Designing an antibody Fv against a DUF1876 domain-containing protein

The target is a DUF1876 domain-containing protein from Amycolatopsis.

Target sequence: MTQQTRNWQFDVTMDHEPRRTRAQIVLRAPEGYEFSGVGLAHRSGPARVSGYLALGRAMSDLTEELLEAAMIELEVEADRVWSS

Starting heavy and light chains, each numbered sequentially: VH: EVQLVESGPALVKPTQTLTLTCSFSGFSISDDDVDISWIRQPPGKALEWLALIETDDGKKYITYSSSLKTRLTISKDTSKSQVVLTMTNMDPVDTATYYCARLQLLERGGREVFDLWGRGTLVTVSS VL: QPVLTQPPSASGTPGQRVTISCSGSSSNIEENAVSWYQQVPGTAPKLLIYGRRFRFSGVPDRFSGSKSATSASLAISGLQSEDEADYYCAALDSSDPPGWVFGGGTKLTVL

Here is the predicted structure of the unmutated complex.
């Protein structure tokens, strides 16, 4: 049984600005491709809540970038097959 | 019924100081939470952001366009539900429609946007 | 030169799909939210699209947005004559000092 493990890496940055908490996630593929997501939350209520909201929104944004990238790759593959 | 209305002079002479007022009404809570930006548009040209004033619990946070920072002053009078923009040393190239707009963080998506705009006021700087 | 670059014009016929691009940089589009505004001549801009895919209240579902790296795109499917307008992208630029930036605008003509 042959296994090929390729590590992906997340970098998460949380900036606590005066009005808002900003989260940015950069996901790096082993091939060097990068994907990113950004999320914001106002600093009202408990500070931990704004942190969770900002991070959750950044994760959702990153998910959408990944799904869009996958759809683009499927279109490229379809064009290559159709053209050959 | 939430509204933003710009007011100020329609005509200004070169070197004069322009003062514009954004009046906001119809908000159901304290006006402390209304964040206002000024954005201008020369006739037939693109939108250009000028300034933003944000408030939270009485504290103010101000940001200016870097290219125009030395000419701009923005302030907020919560008791009058008004934001005032002052722009010094006006020149004919500053002829534009001036808009005020609300900056809002939309919870769906977690994004800051200009979701409400006034109708704009045309300011002409004579040549 | 606007910080965010848009094509100055675009066109299509009713029923077609049109896309409008917005090119920026790591300090604006990549790191921050992008929003799209429609301006019918003689009126104030109004919000259409924010984030990657969210439509503002009352915006028809034929309007959609996307973002990848330092670029964003507005798509209009099923083009209608009332879509003839100017379209602007906007984002916060996190440079020092930070500030909001708009694209140069795209005039959409429906043929």
């Amino acid at each position: 049984m042959t296994q090929q493990t390729r590590n992906w890496q997340f970098d998460v940055t949380m900036d606590h600005e005066p009005r808002r908490t900003r989260a940015q996630i950069v996901l790096r593929a082993p091939e060097g491709y990068e994907f990113s997501g950004v999320g914001l939350a106002h600093r009202s209520g408990p500070a931990r809540v704004s942190g969770y909201l900002a991070l959750g929104r950044a994760m959702s944004d990153l998910t959408e970038e990944l799904l869009e990238a996958a759809m683009i790759e499927l279109e490229v593959e379809a064009d290559r097959v159709w053209s050959s | 019924e939430v509204q933003l209305v710009e007011s100020g002079p329609a005509l200004v002479k070169p070197t004069q100081t322009l003062t514009l007022t954004c009046s906001f009404s119809g908000f159901s809570i304290s006006d402390d939470d209304v964040d206002i930006s000024w954005i201008r548009q020369p006739p037939g040209k693109a939108l250009e952001w000028l300034a933003l004033i944000e408030t939270d619990d009485g504290k103010k946070y101000i940001t200016y366009s870097s290219s125009l920072k030395t000419r701009l002053t923005i302030s907020k009078d919560t008791s009058k539900s008004q934001v005032v923009l002052t722009m010094t040393n006006m020149d004919p190239v500053d002829t534009a429609t001036y808009y005020c707009a609300r900056l809002q963080l939309l919870e769906r998506g977690g994004r800051e946007v200009f979701d409400l705009w006034g109708r704009g006021t045309l300011v002409t700087v004579s040549s | 030169q606007p910080v965010l670059t848009q094509p100055p014009s675009a066109s299509g016929t009713p029923g077609q799909r049109v896309t409008i691009s917005c090119s920026g940089s790591s300090s604006n589009i990549e790191e921050n939210a992008v929003s799209w505004y429609q301006q019918v001549p003689g009126t104030a801009p109004k919000l259409l699209i924010y984030g990657r895919r969210f439509r503002f209240s009352g915006v028809p579902d034929r309007f959609s947005g996307s973002k990848s790296a330092t670029s964003a795109s507005l798509a209009i499917s099923g083009l209608q004559s009332e879509d003839e307008a100017d379209y602007y992208c906007a984002a916060l630029d996190s440079s020092d000092p930070p500030g909001w930036v708009f694209g140069g605008g795209t005039k959409l003509t429906v043929l």

Every structure here is computed, and every verdict on binding is a prediction drawn from a modeled interface, not a measurement.

1. Heavy-chain Glu107 and Gly110, in CDR-H3, both graze target Arg57, and Gly110 also skims Gly39 and Leu40. Do E107D and G110D together damage the interface? Result: Yes, binding likely suffers, and the starting design remains the parent sequence. The mutant has no reliable pose. A shorter acid may reach Arg57 less well, or a side chain at 110 may crowd the target.

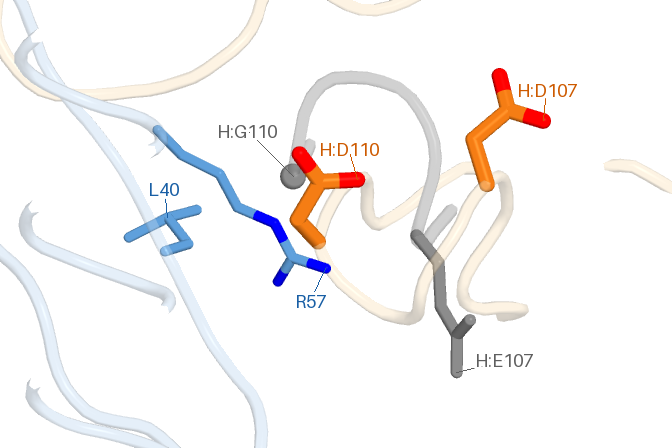
Heavy-chain E107D and G110D near target Leu40 and Arg57, with old side chains gray, new ones orange and target residues blue. Dashes in these pictures mark polar contacts in a single prediction; only those that persist from model to model count as bonds in the text.

2. Heavy-chain Tyr61 rests against target Pro18 and Arg19. Light-chain Arg52 hydrogen-bonds to the target's Ser36 backbone, forms salt bridges with Asp61 and Glu65, and lies along Glu64 and Glu65. Does Y61L with R52F improve, impair or maintain binding? Result: It likely impairs binding severely. The mutant cannot be placed with confidence. Phenylalanine offers an acidic helix no complementary charge, though the loss of Tyr61 may also contribute.

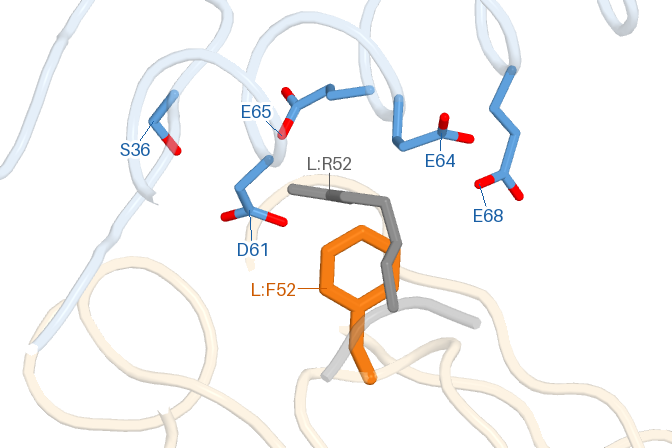
Light-chain R52F, laid onto the earlier pose, near target Ser36, Asp61, Glu64 and Glu65.

3. Light-chain Glu31 only brushes target Arg22, Gln24 and Val38, while light-chain Arg53 lies against Glu64 in a salt bridge. How does a mutant with E31F and R53H compare with the parent sequence? Result: It probably outperforms it, and both substitutions are carried forward. Phe31 settles against target Gln24 and Val26, its backbone hydrogen-bonding to Gln24. His53 keeps hold of Glu64 through a hydrogen bond, and heavy-chain Arg111 gains packing with target Val38. A ring covering the exposed strand surface plausibly helps, but neither substitution is tested alone.

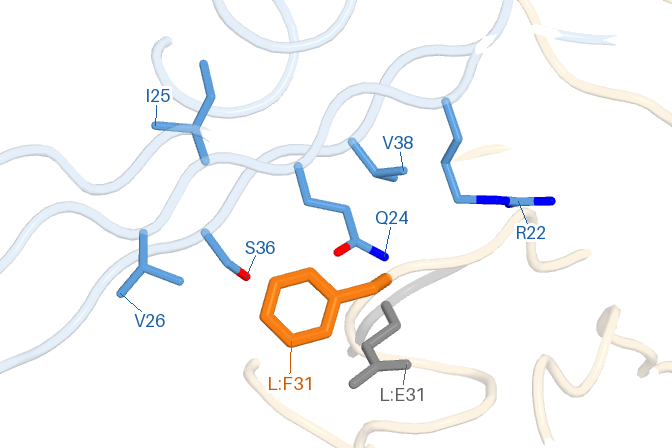
Light-chain E31F beside target Arg22, Gln24, Val26, Ser36 and Val38.

4. Heavy-chain Gly110 skims target Leu40 and Arg57. Heavy-chain Glu112 lies against target Arg20 and Leu40, pairing its charge with Arg20. Would you expect G110E with E112Y to loosen the binder's hold? Result: Yes, the predicted hold loosens greatly, and the parent sequence stays. No dependable pose emerges. Tyrosine cannot replace the salt bridge, and glutamate adds bulk where glycine has none; either could be responsible.

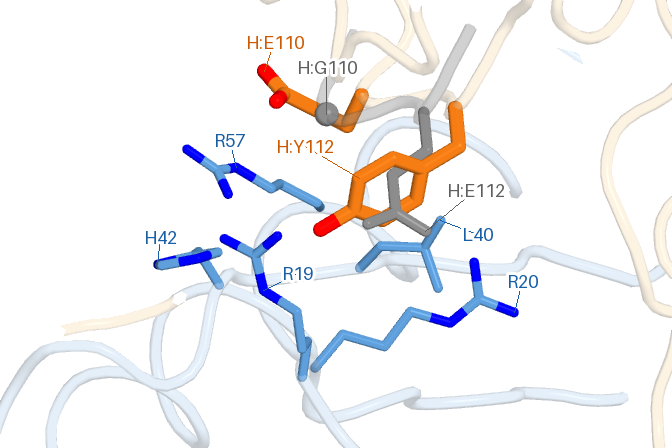
Heavy-chain G110E and E112Y near target Arg20, Leu40 and Arg57.

5. Heavy-chain Asp35 forms a salt bridge with target Arg19, and heavy-chain Tyr61 touches Pro18. Is binding worse or better with D35R and Y61K? Result: Predicted to be worse, so neither is kept. Both new positive side chains sit near target Arg20. Repulsion from this arginine-rich patch probably outweighs a new hydrogen bond from the light-chain Phe31 backbone to target Arg22.

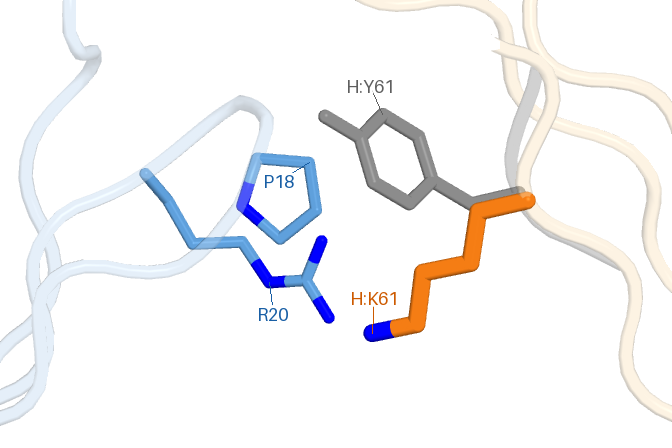
Heavy-chain Y61K near target Pro18 and Arg20, with the old binder laid onto the new pose.

6. Heavy-chain Ile29, in CDR-H1, has no lasting contact with the target. Is I29V tolerated without loss of affinity? Result: Yes, predicted affinity is about unchanged, and the parent sequence stands. Val29 also stays clear of the target, so trimming a methyl group here probably matters little.

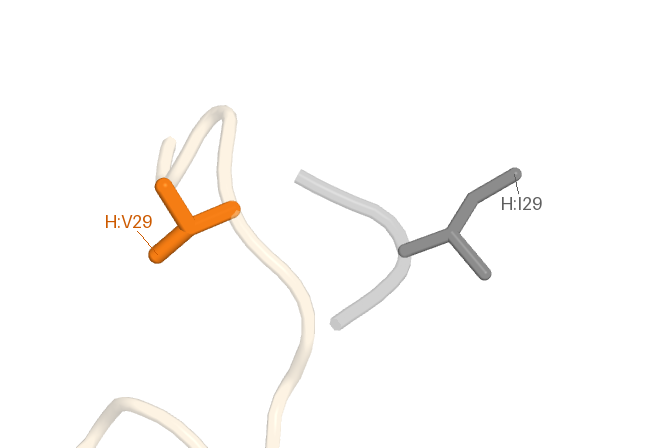
Heavy-chain I29V, with the old binder laid onto the new pose and no target residue close enough to draw.

7. Heavy-chain Tyr61 leans on target Pro18. Does Y61F damage the interface? Result: No, binding likely holds, though without a gain to carry forward. Phe61 meets both Pro18 and Arg19. Aromatic rings stack well against proline, and the tyrosine hydroxyl appears dispensable.

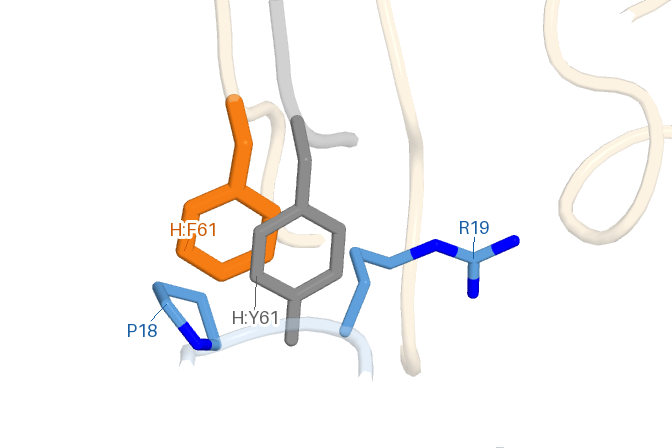
Heavy-chain Y61F beside target Pro18 and Arg19.

8. Light-chain Arg52 links the target's Ser36 backbone with the helix bearing Asp61, Glu64 and Glu65. Does R52S improve, impair or maintain binding? Result: It likely impairs binding, and Arg52 stays. Ser52 makes no steady contact, and neighboring light-chain His53 loses its hydrogen bond to target Glu64. This single substitution suggests that arginine's reach and charge anchor CDR-L2 to the acidic helix.

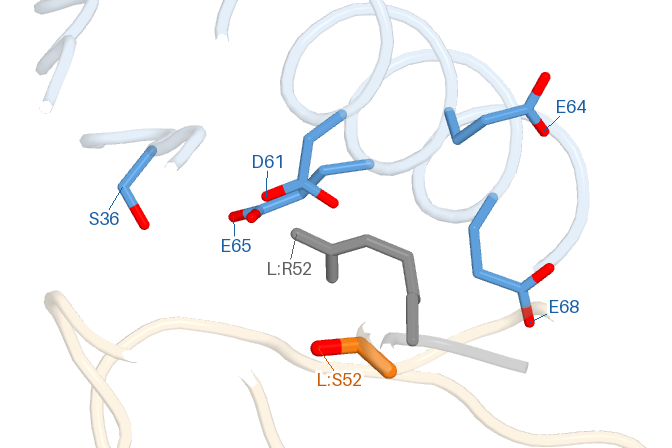
Light-chain R52S facing target Ser36, Asp61, Glu64 and Glu65.

9. Heavy-chain Tyr61 contacts target Pro18, and heavy-chain Gly110 just reaches Leu40 and Arg57. How does Y61H with G110K compare with the parent sequence? Result: It probably underperforms by a wide margin and is set aside. Its position on the target is uncertain. Acidic and basic replacements for Gly110 have now both accompanied losses, hinting at a problem of space or backbone shape, although each comes with a second substitution.

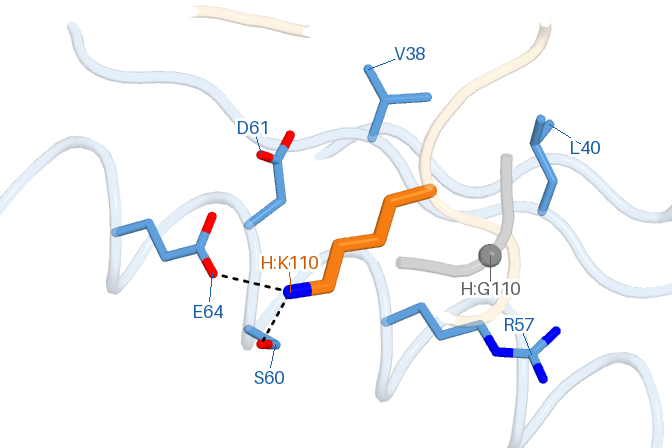
Heavy-chain G110K near target Val38, Leu40, Arg57 and Asp61.

10. Heavy-chain Asp35 pairs with the charge of target Arg19. Would you expect D35N to loosen the hold? Result: No, the predicted hold is much the same, and the parent sequence is retained. Asn35 only grazes Arg19, but heavy-chain Glu54 picks up a salt bridge to it. A neighboring acid seems able to compensate for a neutral residue at 35.

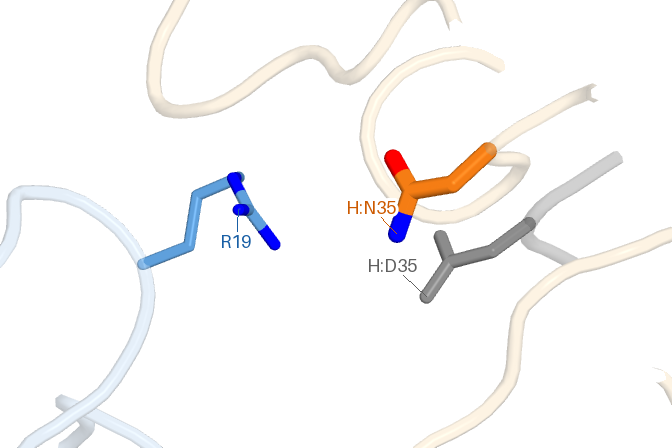
Heavy-chain D35N beside target Arg19.

11. Heavy-chain Tyr61 sits against target Pro18. Light-chain Phe31 covers target Gln24 and Val26, with a backbone hydrogen bond to Gln24. Is binding worse or better with Y61K and F31I? Result: Worse in the prediction, so both rings stay. Lys61 still touches Pro18. Ile31 keeps packing with Gln24 but misses Val26, and its backbone bonds to Arg22 instead. Heavy-chain Glu54 also loses packing with target Arg19. Reduced coverage of the strands, a positive charge near the target's arginines, or both may be to blame.

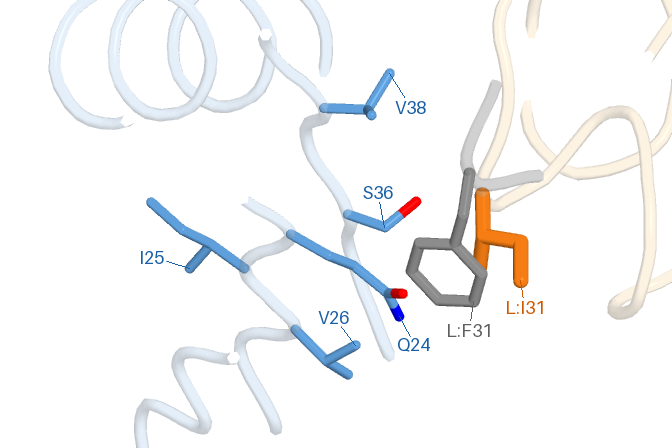
Light-chain F31I beside target Gln24, Val26, Ser36 and Val38.

12. Light-chain Asn32 hydrogen-bonds to target Arg22, while light-chain Arg52 engages the Ser36 backbone and the acidic helix. Are N32L and R52F tolerated together without loss of affinity? Result: No, predicted affinity falls sharply, and neither is adopted. The modeling finds no convincing placement. Both substitutions swap a polar partner for a nonpolar one. Given the R52S mutant, losing arginine probably explains part of the drop, but the share due to Leu32 is unknown.

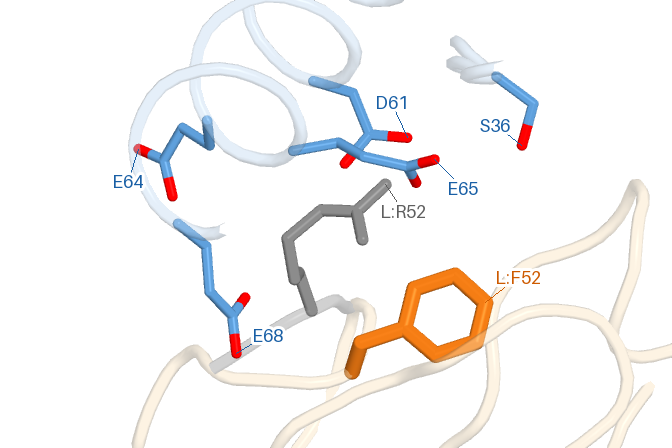
Light-chain R52F, laid onto the earlier pose, facing target Ser36, Asp61, Glu64, Glu65 and Glu68.

13. Heavy-chain Arg111 lies against target Val38, hydrogen-bonds to its backbone and forms a salt bridge with target Asp61. Does R111Q damage the interface? Result: No, it likely benefits binding, and this mutant becomes the parent sequence. Gln111 retains only the bond to the Val38 backbone, and heavy-chain Glu112 loses packing with target Arg20. The contacts do not explain the gain. Perhaps a neutral amide is easier to bury against the strand than a charged group.

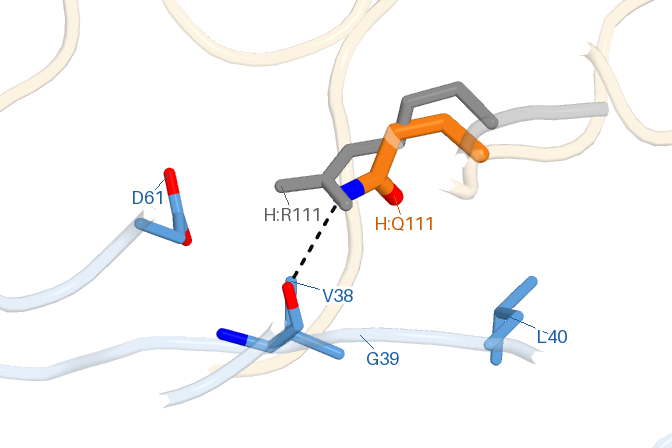
Heavy-chain R111Q near target Val38, Gly39, Leu40 and Asp61.

14. Heavy-chain Ile29 remains out of steady contact, and heavy-chain Leu103 merely brushes target Arg20. Does I29A with L103F improve, impair or maintain binding? Result: It likely maintains binding, and the parent sequence is unchanged. Ala29 stays off the target, and Phe103 touches Arg20 as lightly as leucine does, so the ring seems to add little. Heavy-chain Asp33 loses its salt bridge and backbone hydrogen bond to target Arg19, with no evident net cost.

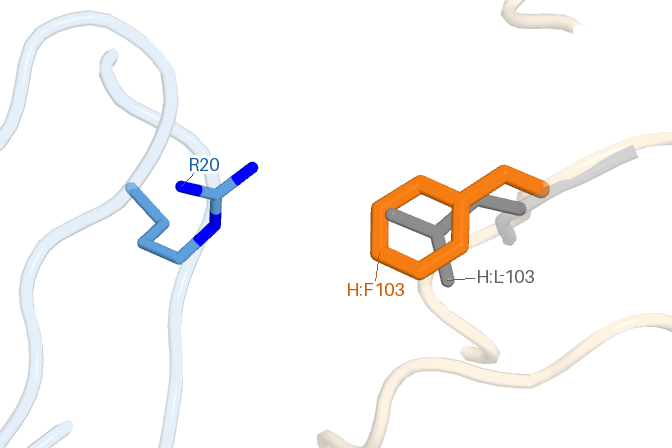
Heavy-chain L103F beside target Arg20.

15. Heavy-chain Ile29 has no stable target partner. Light-chain Glu30 hydrogen-bonds through its backbone to target Ser36 and sits near the like-charged Glu34. How does I29A with E30K compare with the parent sequence? Result: It probably outperforms it, and both substitutions are carried forward. Lys30 forms a salt bridge with target Glu34 and keeps the Ser36 bond, while Ala29 makes no steady contact. The heavy-chain Asp33 salt bridge to target Arg19 and the light-chain Phe31 backbone bond to target Gln24 disappear. Turning repulsion into attraction is the likeliest source of the gain, though E30K is never tested alone.

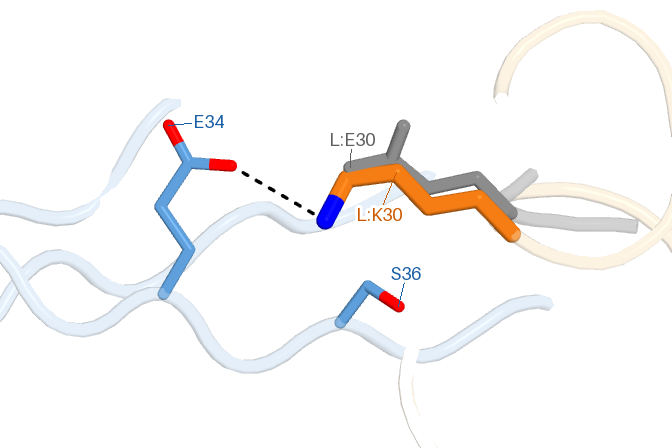
Light-chain E30K beside target Glu34 and Ser36.

16. Heavy-chain Asp32 grazes target Arg19. Heavy-chain Glu54 lies along Arg19 and reaches Arg20 for a salt bridge. Would you expect D32S with E54D to loosen the hold? Result: Yes, the predicted hold loosens greatly, and both are discarded. Ser32 drops out of contact, and Asp54 pairs with Arg19 instead of Arg20. Heavy-chain Tyr61 gains packing with target Arg19, and light-chain Phe31 and Arg52 gain hydrogen bonds to target Arg22 and Ser36, respectively. Aspartate may be too short to serve Arg20, and Ser32 removes a nearby negative charge, but the contacts only partly explain so large a loss.

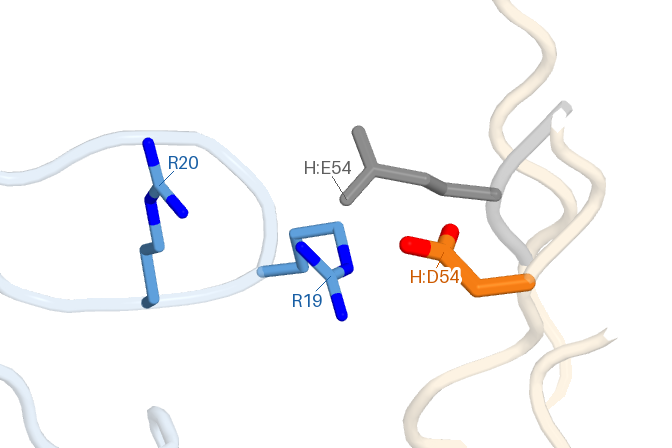
Heavy-chain E54D near target Arg19 and Arg20.

17. Heavy-chain Lys60, in CDR-H2, makes no consistent contact with the target. Is binding worse or better with K60Y? Result: Neither; predicted binding is about the same, and the parent sequence stays. Tyr60 finds no target partner either, which probably explains the indifference.

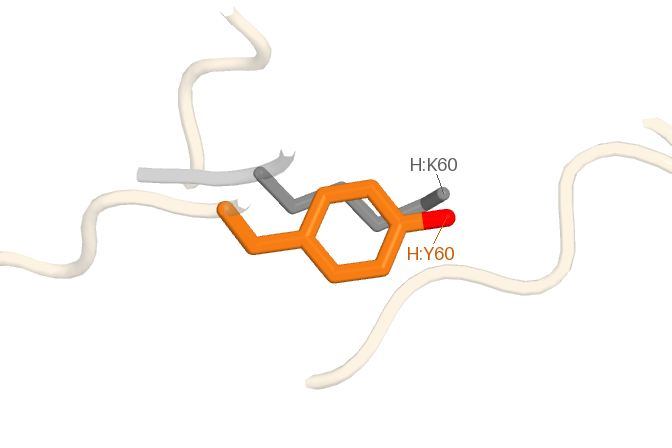
Heavy-chain K60Y, with no target residue close enough to draw.

The best design is mutant 15, which carries heavy-chain I29A and R111Q and light-chain E30K, E31F and R53H. It is predicted to bind far better than the starting design, with moderate confidence in the modeled interface.

Final sequence: VH: EVQLVESGPALVKPTQTLTLTCSFSGFSASDDDVDISWIRQPPGKALEWLALIETDDGKKYITYSSSLKTRLTISKDTSKSQVVLTMTNMDPVDTATYYCARLQLLERGGQEVFDLWGRGTLVTVSS VL: QPVLTQPPSASGTPGQRVTISCSGSSSNIKFNAVSWYQQVPGTAPKLLIYGRHFRFSGVPDRFSGSKSATSASLAISGLQSEDEADYYCAALDSSDPPGWVFGGGTKLTVL

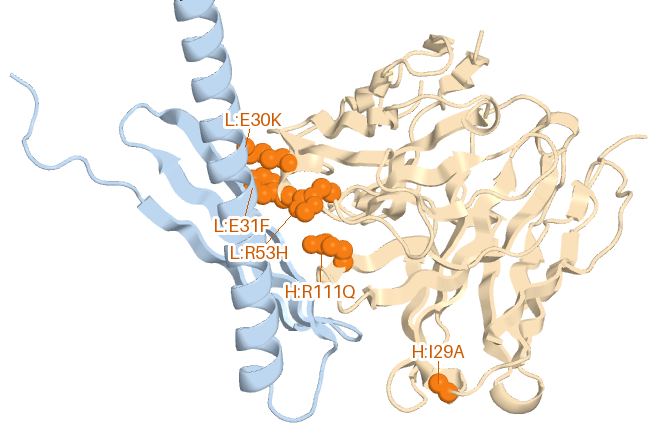
The final complex, with the target pale blue, the binder pale orange and side chains that differ from the start as orange spheres.

Against this target, the predictions favor matching charge patch by patch. On the acidic side, they favor light-chain Arg52 for target Asp61 and Glu65, a hydrogen-bonding light-chain His53 for Glu64, and light-chain Lys30 for Glu34. On the basic side, they favor long acids at heavy-chain 54 and 112 for target Arg20. Heavy-chain Asp35 meets target Arg19, though asparagine also serves, and the final model pairs heavy-chain Asp56 and Glu107 with target Arg43 and Arg57.

Elsewhere, the predictions favor phenylalanine at light-chain 31 over target Gln24 and Val26, and tyrosine or phenylalanine at heavy-chain 61 against Pro18. Along the target's strands, they favor glutamine at heavy-chain 111 for the Val38 backbone, and glycine at heavy-chain 110, whose backbone bonds to that of Leu40. Light-chain Asn32 bonds to target Arg22, and heavy-chain Leu105 covers Leu40, Ala41 and His42. Heavy-chain positions 29, 60 and 103 appear to offer little with the residues tried.

The predictions argue most directly against replacing light-chain Arg52. On the evidence of paired substitutions, they also discourage positive charges near target Arg19 and Arg20, shortening or removing the acids that reach Arg20, and placing a charged side chain at heavy-chain 110.